Side-chain replacements in a minibinder against a HAD family phosphatase

The target was a HAD family phosphatase from Faecalicoccus.

Target sequence: MNLLFFDFDGTLHVPQTNQVSKKTIESLHKLRKKGDLVFINTGRCYSSLEVQLHGVPVDGVICGCGTLISYHDTIVYRADASINQRQKVLEALRKYRVDAFLEGHEDLYCDRSYSDRLDKVTQFFERVNVLMKNVEDPHFSFSKMSLYYESEEQKQAFEKSLEKDFDFIHFPNLKSEAVLKSHSKATGMRKIATLLDFPIEKCIAFGDSDNDSDMLLAASQSVLIGENAPHLKDIVSLQAPCAKEEGVTWALKKLKLID

Starting binder sequence: MEELIAEIWKLLSDPMDSDIFKRLLGEDAEEFRKEKEEEFKEIVKKDLDNEEFIDKADDILVDIAKVFNRDSFDYFIAFAIIDEKYVN

Every structure and every effect on binding described here was predicted by computation rather than measured.

The first step put methionine in place of Phe73 and tyrosine in place of Ile77, both in the binder's fifth helix. Phe73 had rested against the target's Leu108, Phe125 and Val130, and Ile77 against its Phe101 and Tyr148. Predicted binding was stronger, and the variant became the parent sequence, the basis for further changes. Met73 lay against target Phe101, Leu108 and Phe125, while Tyr77 kept the Tyr148 contact and formed hydrogen bonds to target Asp99 and Arg117. Tyrosine probably suited a site with both aromatic and charged neighbors, although either replacement could have supplied the gain.

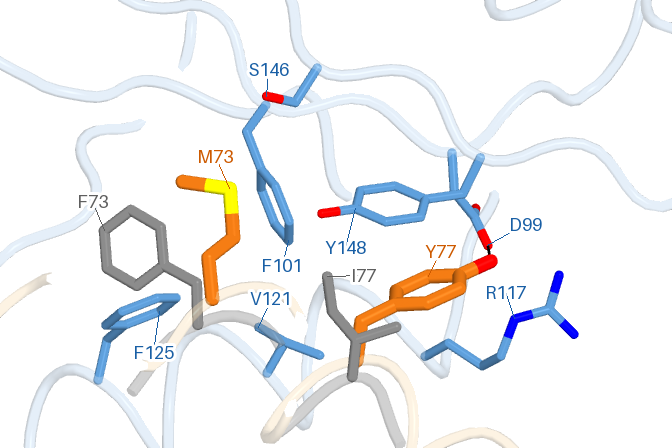
Methionine in place of Phe73 and tyrosine in place of Ile77, with old side chains gray, new ones orange, and target residues including Asp99, Phe101 and Arg117 blue. The close-ups each come from a single predicted structure, whose polar contacts are dashed; the text counts only contacts that most of the models share.

The second step placed glutamate at Lys66, in the fourth helix, and phenylalanine back in place of Met73. Lys66 had touched target Val128, and Met73 the target's hydrophobic cluster of Phe101, Leu108 and Phe125. The pair was predicted to diminish binding and was dropped. Glu66 only grazed Val128, while Phe73 kept the cluster and also reached target Glu103 and Ser146. The cost may have come from losing the lysine's packing, or from pressing a rigid ring toward polar groups.

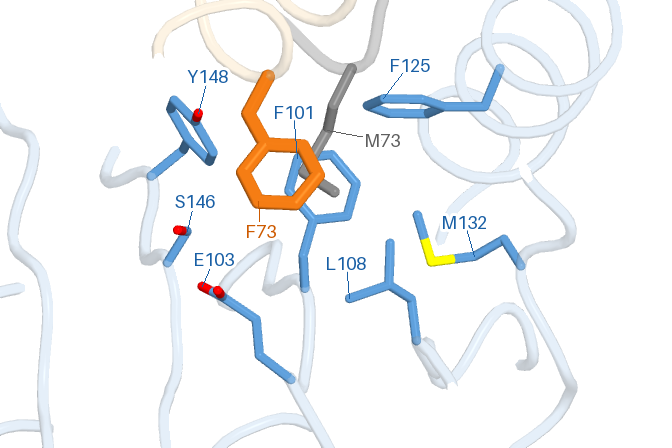
Phenylalanine in place of Met73, with target Phe101, Glu103, Leu108, Phe125 and Ser146.

Next came glutamine in place of Val62, a fourth-helix residue that had leaned on target Arg127, and threonine in place of Met73 at the hydrophobic cluster. Predicted binding was far weaker, and the parent sequence stood. No reliable arrangement of the complex emerged, so there were no new contacts to interpret. Threonine, being short, polar and branched near the backbone, was plausibly a poor substitute for methionine in a helix.

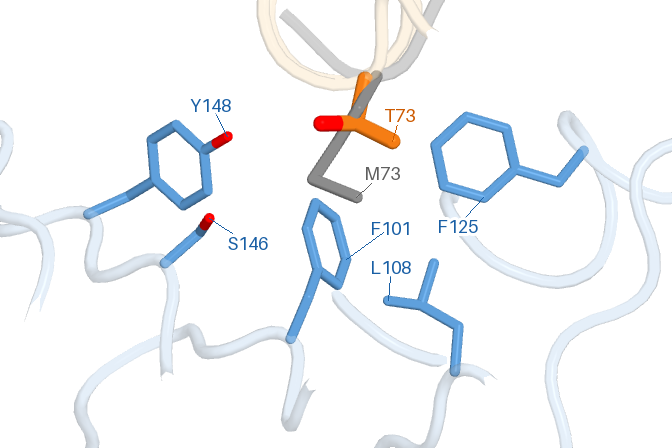
Threonine in place of Met73, with target Phe101, Leu108 and Phe125.

The fourth step introduced phenylalanine in place of Asp19, in the second helix, and glutamate in place of Ala80, in the fifth. Asp19 had lacked a consistent partner, whereas Ala80 had sat against target Arg117. These replacements were predicted to diminish binding greatly and were discarded. The binder adopted a different orientation, with Phe19 against Arg117 and Glu80 making no lasting contact. Glutamate might have been expected to pair with the arginine, but perhaps it lacked room, or the new ring favored another way of docking.

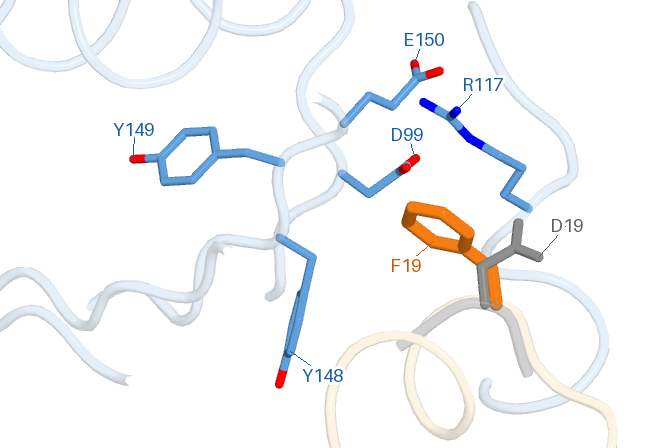
Phenylalanine in place of Asp19, with target Asp99, Arg117 and Tyr148, and the earlier binder superimposed on the new pose.

In the fifth step, the binder received tyrosine in place of Arg70 and glycine in place of Asp83, toward opposite ends of its fifth helix. Arg70 had touched target Val130, and Asp83 had formed a salt bridge with target Lys120. Predicted binding was essentially unchanged, so the parent sequence was retained. Tyr70 made hydrogen bonds to target Arg44 and Gln52, while Gly83 had no stable partner. The binder's Asp58 switched its salt bridge from target Arg127 to Lys120. Gains and losses may have cancelled.

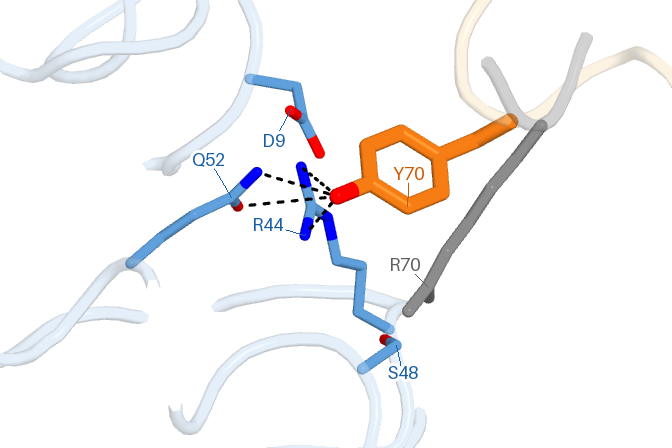
Tyrosine in place of Arg70, with target Arg44, Ser48 and Gln52, and the earlier binder superimposed on the new pose.

The sixth step combined valine in place of Asn69, a loop residue that had only brushed target Val130, with phenylalanine in place of Met73 at the hydrophobic cluster. Predicted binding was weaker, and neither replacement was kept. Val69 settled against target Phe125 and Val130, while Phe73 again reached target Glu103 but lost Phe125. The binder shifted, and its Asp58 and Asp59 lost their salt bridges to target Arg127. The added packing at the loop apparently did not repay the disturbance along the fourth helix.

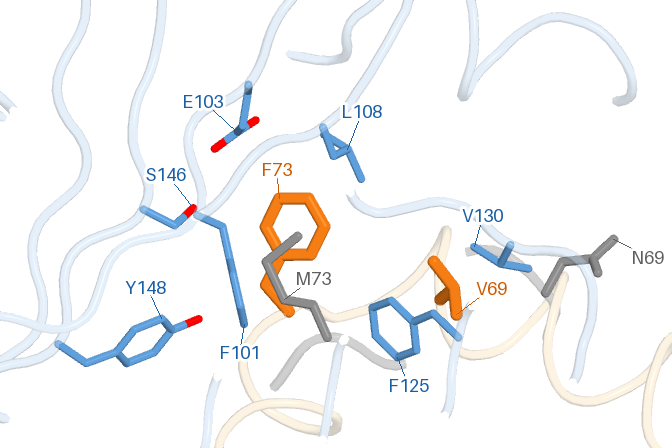
Valine in place of Asn69 and phenylalanine in place of Met73, with target Phe101, Glu103, Phe125 and Val130.

The seventh step put tyrosine in place of Phe76 and serine in place of Ala80. Phe76 had nestled among target Phe124, Phe125 and Val128, and Ala80 against target Arg117. The variant was predicted to bind far more weakly and was set aside. It could not be placed on the target with confidence. Each replacement added a hydroxyl group, which is costly to bury without a hydrogen-bond partner, and that penalty may have applied at either site.

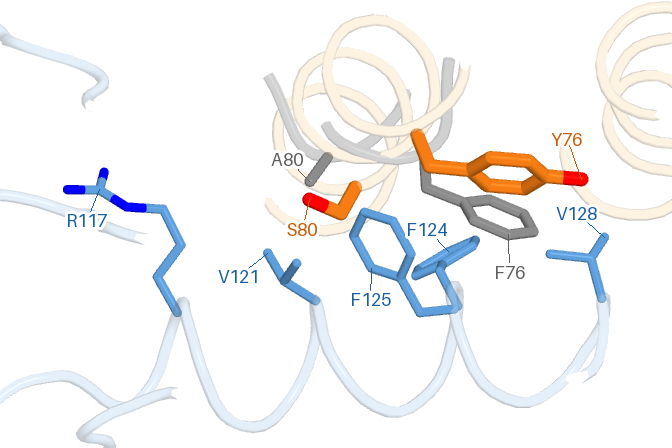
Tyrosine in place of Phe76 and serine in place of Ala80, with target Arg117, Phe124, Phe125 and Val128.

The eighth step changed the second helix, with glycine in place of Arg23 and lysine in place of Leu24. Arg23 had lain along a target loop at Gln16, Thr17 and Asn18, while Leu24 had scarcely reached Asn18. The pair was predicted to boost binding greatly and entered the parent sequence. Gly23 only skimmed the loop, and Lys24 rested on Asn18. Farther away, the binder's Leu61 and Val62 gained contact with target Phe124, and its Arg70 with target Ser48. Removing a bulky side chain may have let the whole binder seat more closely, though the lysine's share could not be separated.

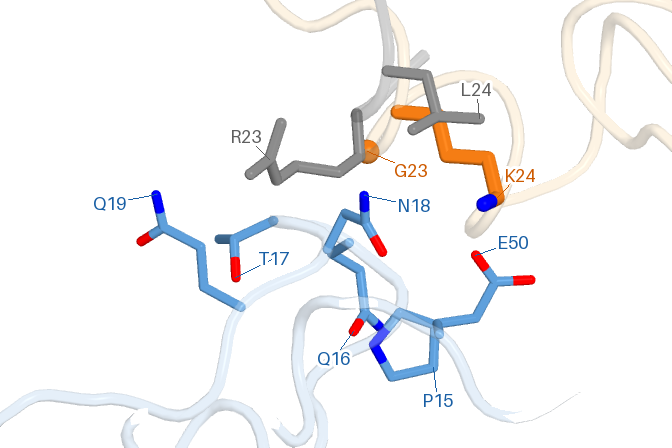
Glycine in place of Arg23 and lysine in place of Leu24, with target Pro15, Gln16, Thr17 and Asn18.

Glutamate in place of Asp71 and valine in place of Tyr77 followed, both in the fifth helix. Asp71 had paired with target Arg44. Tyr77 had hydrogen-bonded to target Asp99 and Arg117 while also touching Val121 and Tyr148. Predicted binding was much weaker, and the parent sequence stayed as it was. Glu71 preserved the salt bridge, but Val77 touched only target Phe101 and Tyr148. Loss of the tyrosine's reach and hydrogen bonds was the likelier cause, in keeping with the first step.

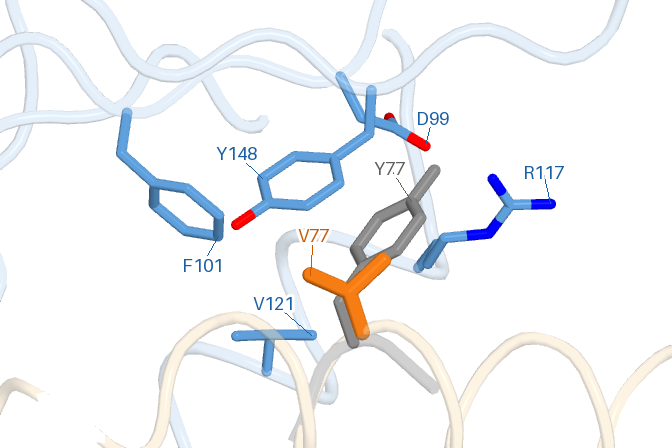
Valine in place of Tyr77, with target Asp99, Phe101, Arg117, Val121 and Tyr148.

The tenth step put leucine in place of both Phe76 and Glu84. Phe76 had contacted target Val121, Phe124, Phe125 and Val128, and Glu84 had formed a salt bridge with target Arg117. Predicted binding remained about level, and the variant was not adopted. Leu76 touched target Phe125 and Val130, Leu84 lay along target Arg117 and Lys120, and the binder's Ala65 met target Phe124 and Val128. This redistributed nonpolar packing seemed to compensate for the missing ring and salt bridge.

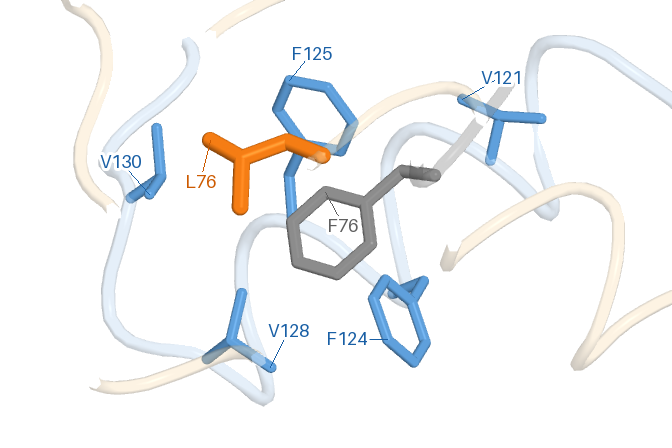
Leucine in place of Phe76, with target Val121, Phe124, Phe125, Val128 and Val130.

The eleventh step brought aspartate in place of Val62 and tyrosine in place of Met73. Val62 had touched target Phe124 and Arg127, and Met73 the hydrophobic cluster and target Tyr148. Together they were predicted to diminish binding sharply, and both were dropped. Asp62 formed a salt bridge with Arg127, but the binder's Asp59 lost its own, and binder positions 61 and 62 no longer covered Phe124. Tyr73 hydrogen-bonded to target Glu103 and Ser146. The new polar contacts probably failed to offset the lost packing and the cost of removing water from polar groups.

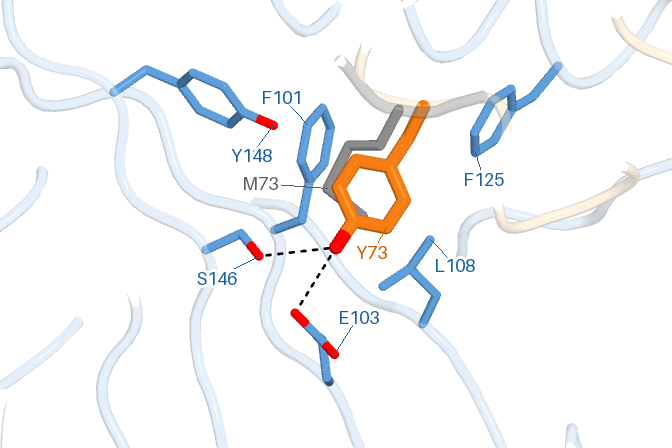
Tyrosine in place of Met73, with target Phe101, Glu103, Phe125 and Ser146.

The twelfth step put serine in place of Asp58 and valine in place of Ile81. Asp58 had touched target Phe124 and paired with target Arg127, while Ile81 had rested on target Arg117. Predicted binding was stronger, and this variant became the parent sequence. Ser58 kept the Phe124 contact without the salt bridge, Val81 still met Arg117, and the binder's Ile20 gained contact with target Asn18. These contacts did not clearly explain the gain, although binder Asp59 still paired with Arg127, perhaps making Asp58 dispensable.

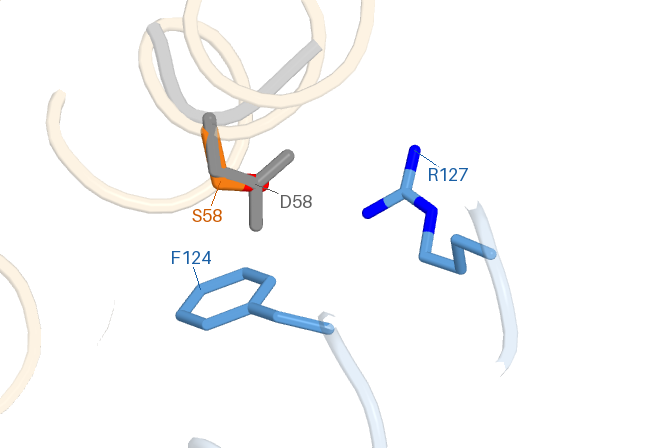
Serine in place of Asp58, with target Phe124 and Arg127.

Then came threonine in place of Ala65, in the fourth helix, and leucine in place of Phe79, in the fifth. Ala65 had made only glancing contact with target Val128, and Phe79 had lain against target Phe124. The result was far weaker predicted binding, and the parent sequence was kept. Leu79 still reached Phe124, but Thr65 had no regular partner, and the binder moved, pulling its Asp19 and Ile20 off the target loop. Either the smaller side chain at position 79 or the branched one at 65 could have altered how the helices sat.

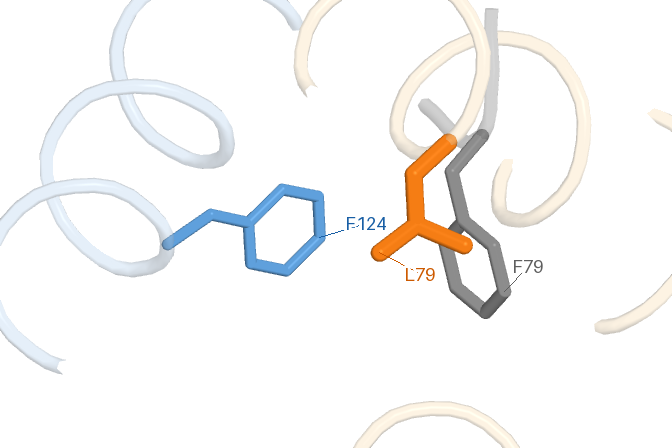
Leucine in place of Phe79, with target Phe124.

The fourteenth step put alanine in place of both Gly23, which had skimmed the target loop from Pro15 to Asn18, and Val81, which had touched target Arg117. The pair was predicted to diminish binding and was not carried forward. Ala23 made a backbone hydrogen bond with target Gln16, and Ala81 stayed against Arg117, but the binder's Asp19 and Ile20 lost their loop contacts. Even a methyl group at position 23 may have displaced its neighbors, though the trimming at 81 could also have mattered.

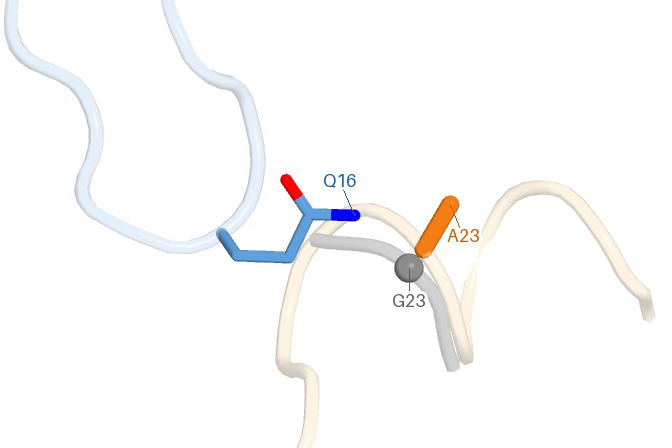
Alanine in place of Gly23, with target Gln16, and the earlier binder superimposed on the new pose.

The fifteenth step introduced aspartate in place of Gly23, beside the same target loop, and tyrosine in place of Phe79, a partner of target Phe124. Predicted binding was weaker, leaving the parent sequence unchanged. Asp23 met target Gln16 and Tyr79 remained on Phe124, but binder Ile20 lost target Asn18, and binder Arg70 lost target Ser47 and Val130. Crowding at the loop was again a plausible cause, although the added hydroxyl at position 79 could not be excluded.

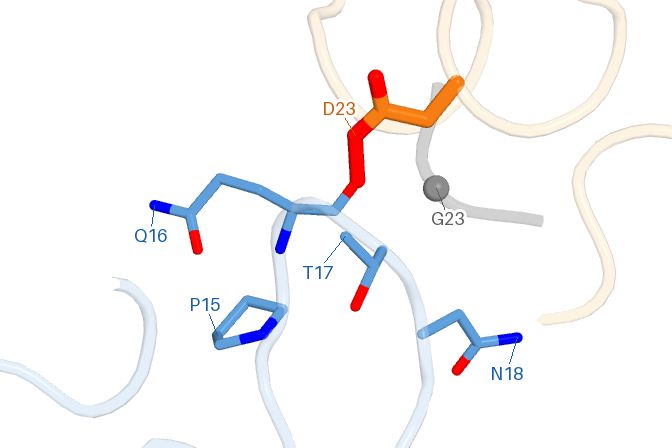
Aspartate in place of Gly23, with target Pro15, Gln16, Thr17 and Asn18.

The best design overall was therefore that of the twelfth step, carrying Gly23, Lys24, Ser58, Met73, Tyr77 and Val81. Its predicted binding was far stronger than that of the starting binder, and its interface was modelled with confidence.

Final binder sequence: MEELIAEIWKLLSDPMDSDIFKGKLGEDAEEFRKEKEEEFKEIVKKDLDNEEFIDKASDILVDIAKVFNRDSMDYFYAFAVIDEKYVN

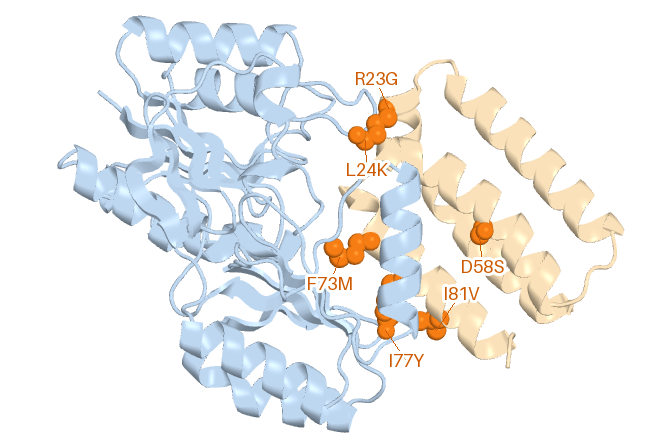
The whole final complex, with the target pale blue, the binder pale orange, and side chains that differ from the start as orange spheres.

The predictions favored an interface centered on the binder's fifth helix, although replacements always came in pairs and each single-position preference remained an inference. They favored flexible, nonpolar methionine at 73 against target Phe101 and Leu108, and tyrosine at 77 to bond with target Asp99 and Arg117. Position 76 suited a hydrophobic side chain near target Phe125, whether phenylalanine or leucine, while 79 suited phenylalanine and 80 a small alanine. From the fourth helix, Leu61, Val62 and Lys66 covered target Phe124, Arg127 and Val128. Around this core, binder aspartates at 59, 71, 74 and 83 paired with target Arg127, Arg44, Lys175 and Lys120, respectively. Beside the target loop, glycine at 23 with lysine at 24 fared best.

The predictions argued against aromatic rings or threonine at binder position 73, short aliphatic side chains at 77, polar replacements at 62, 76 and 80, and added bulk at 23. New hydrogen bonds or salt bridges did not by themselves strengthen predicted binding, which tended to weaken when they came at the expense of existing packing.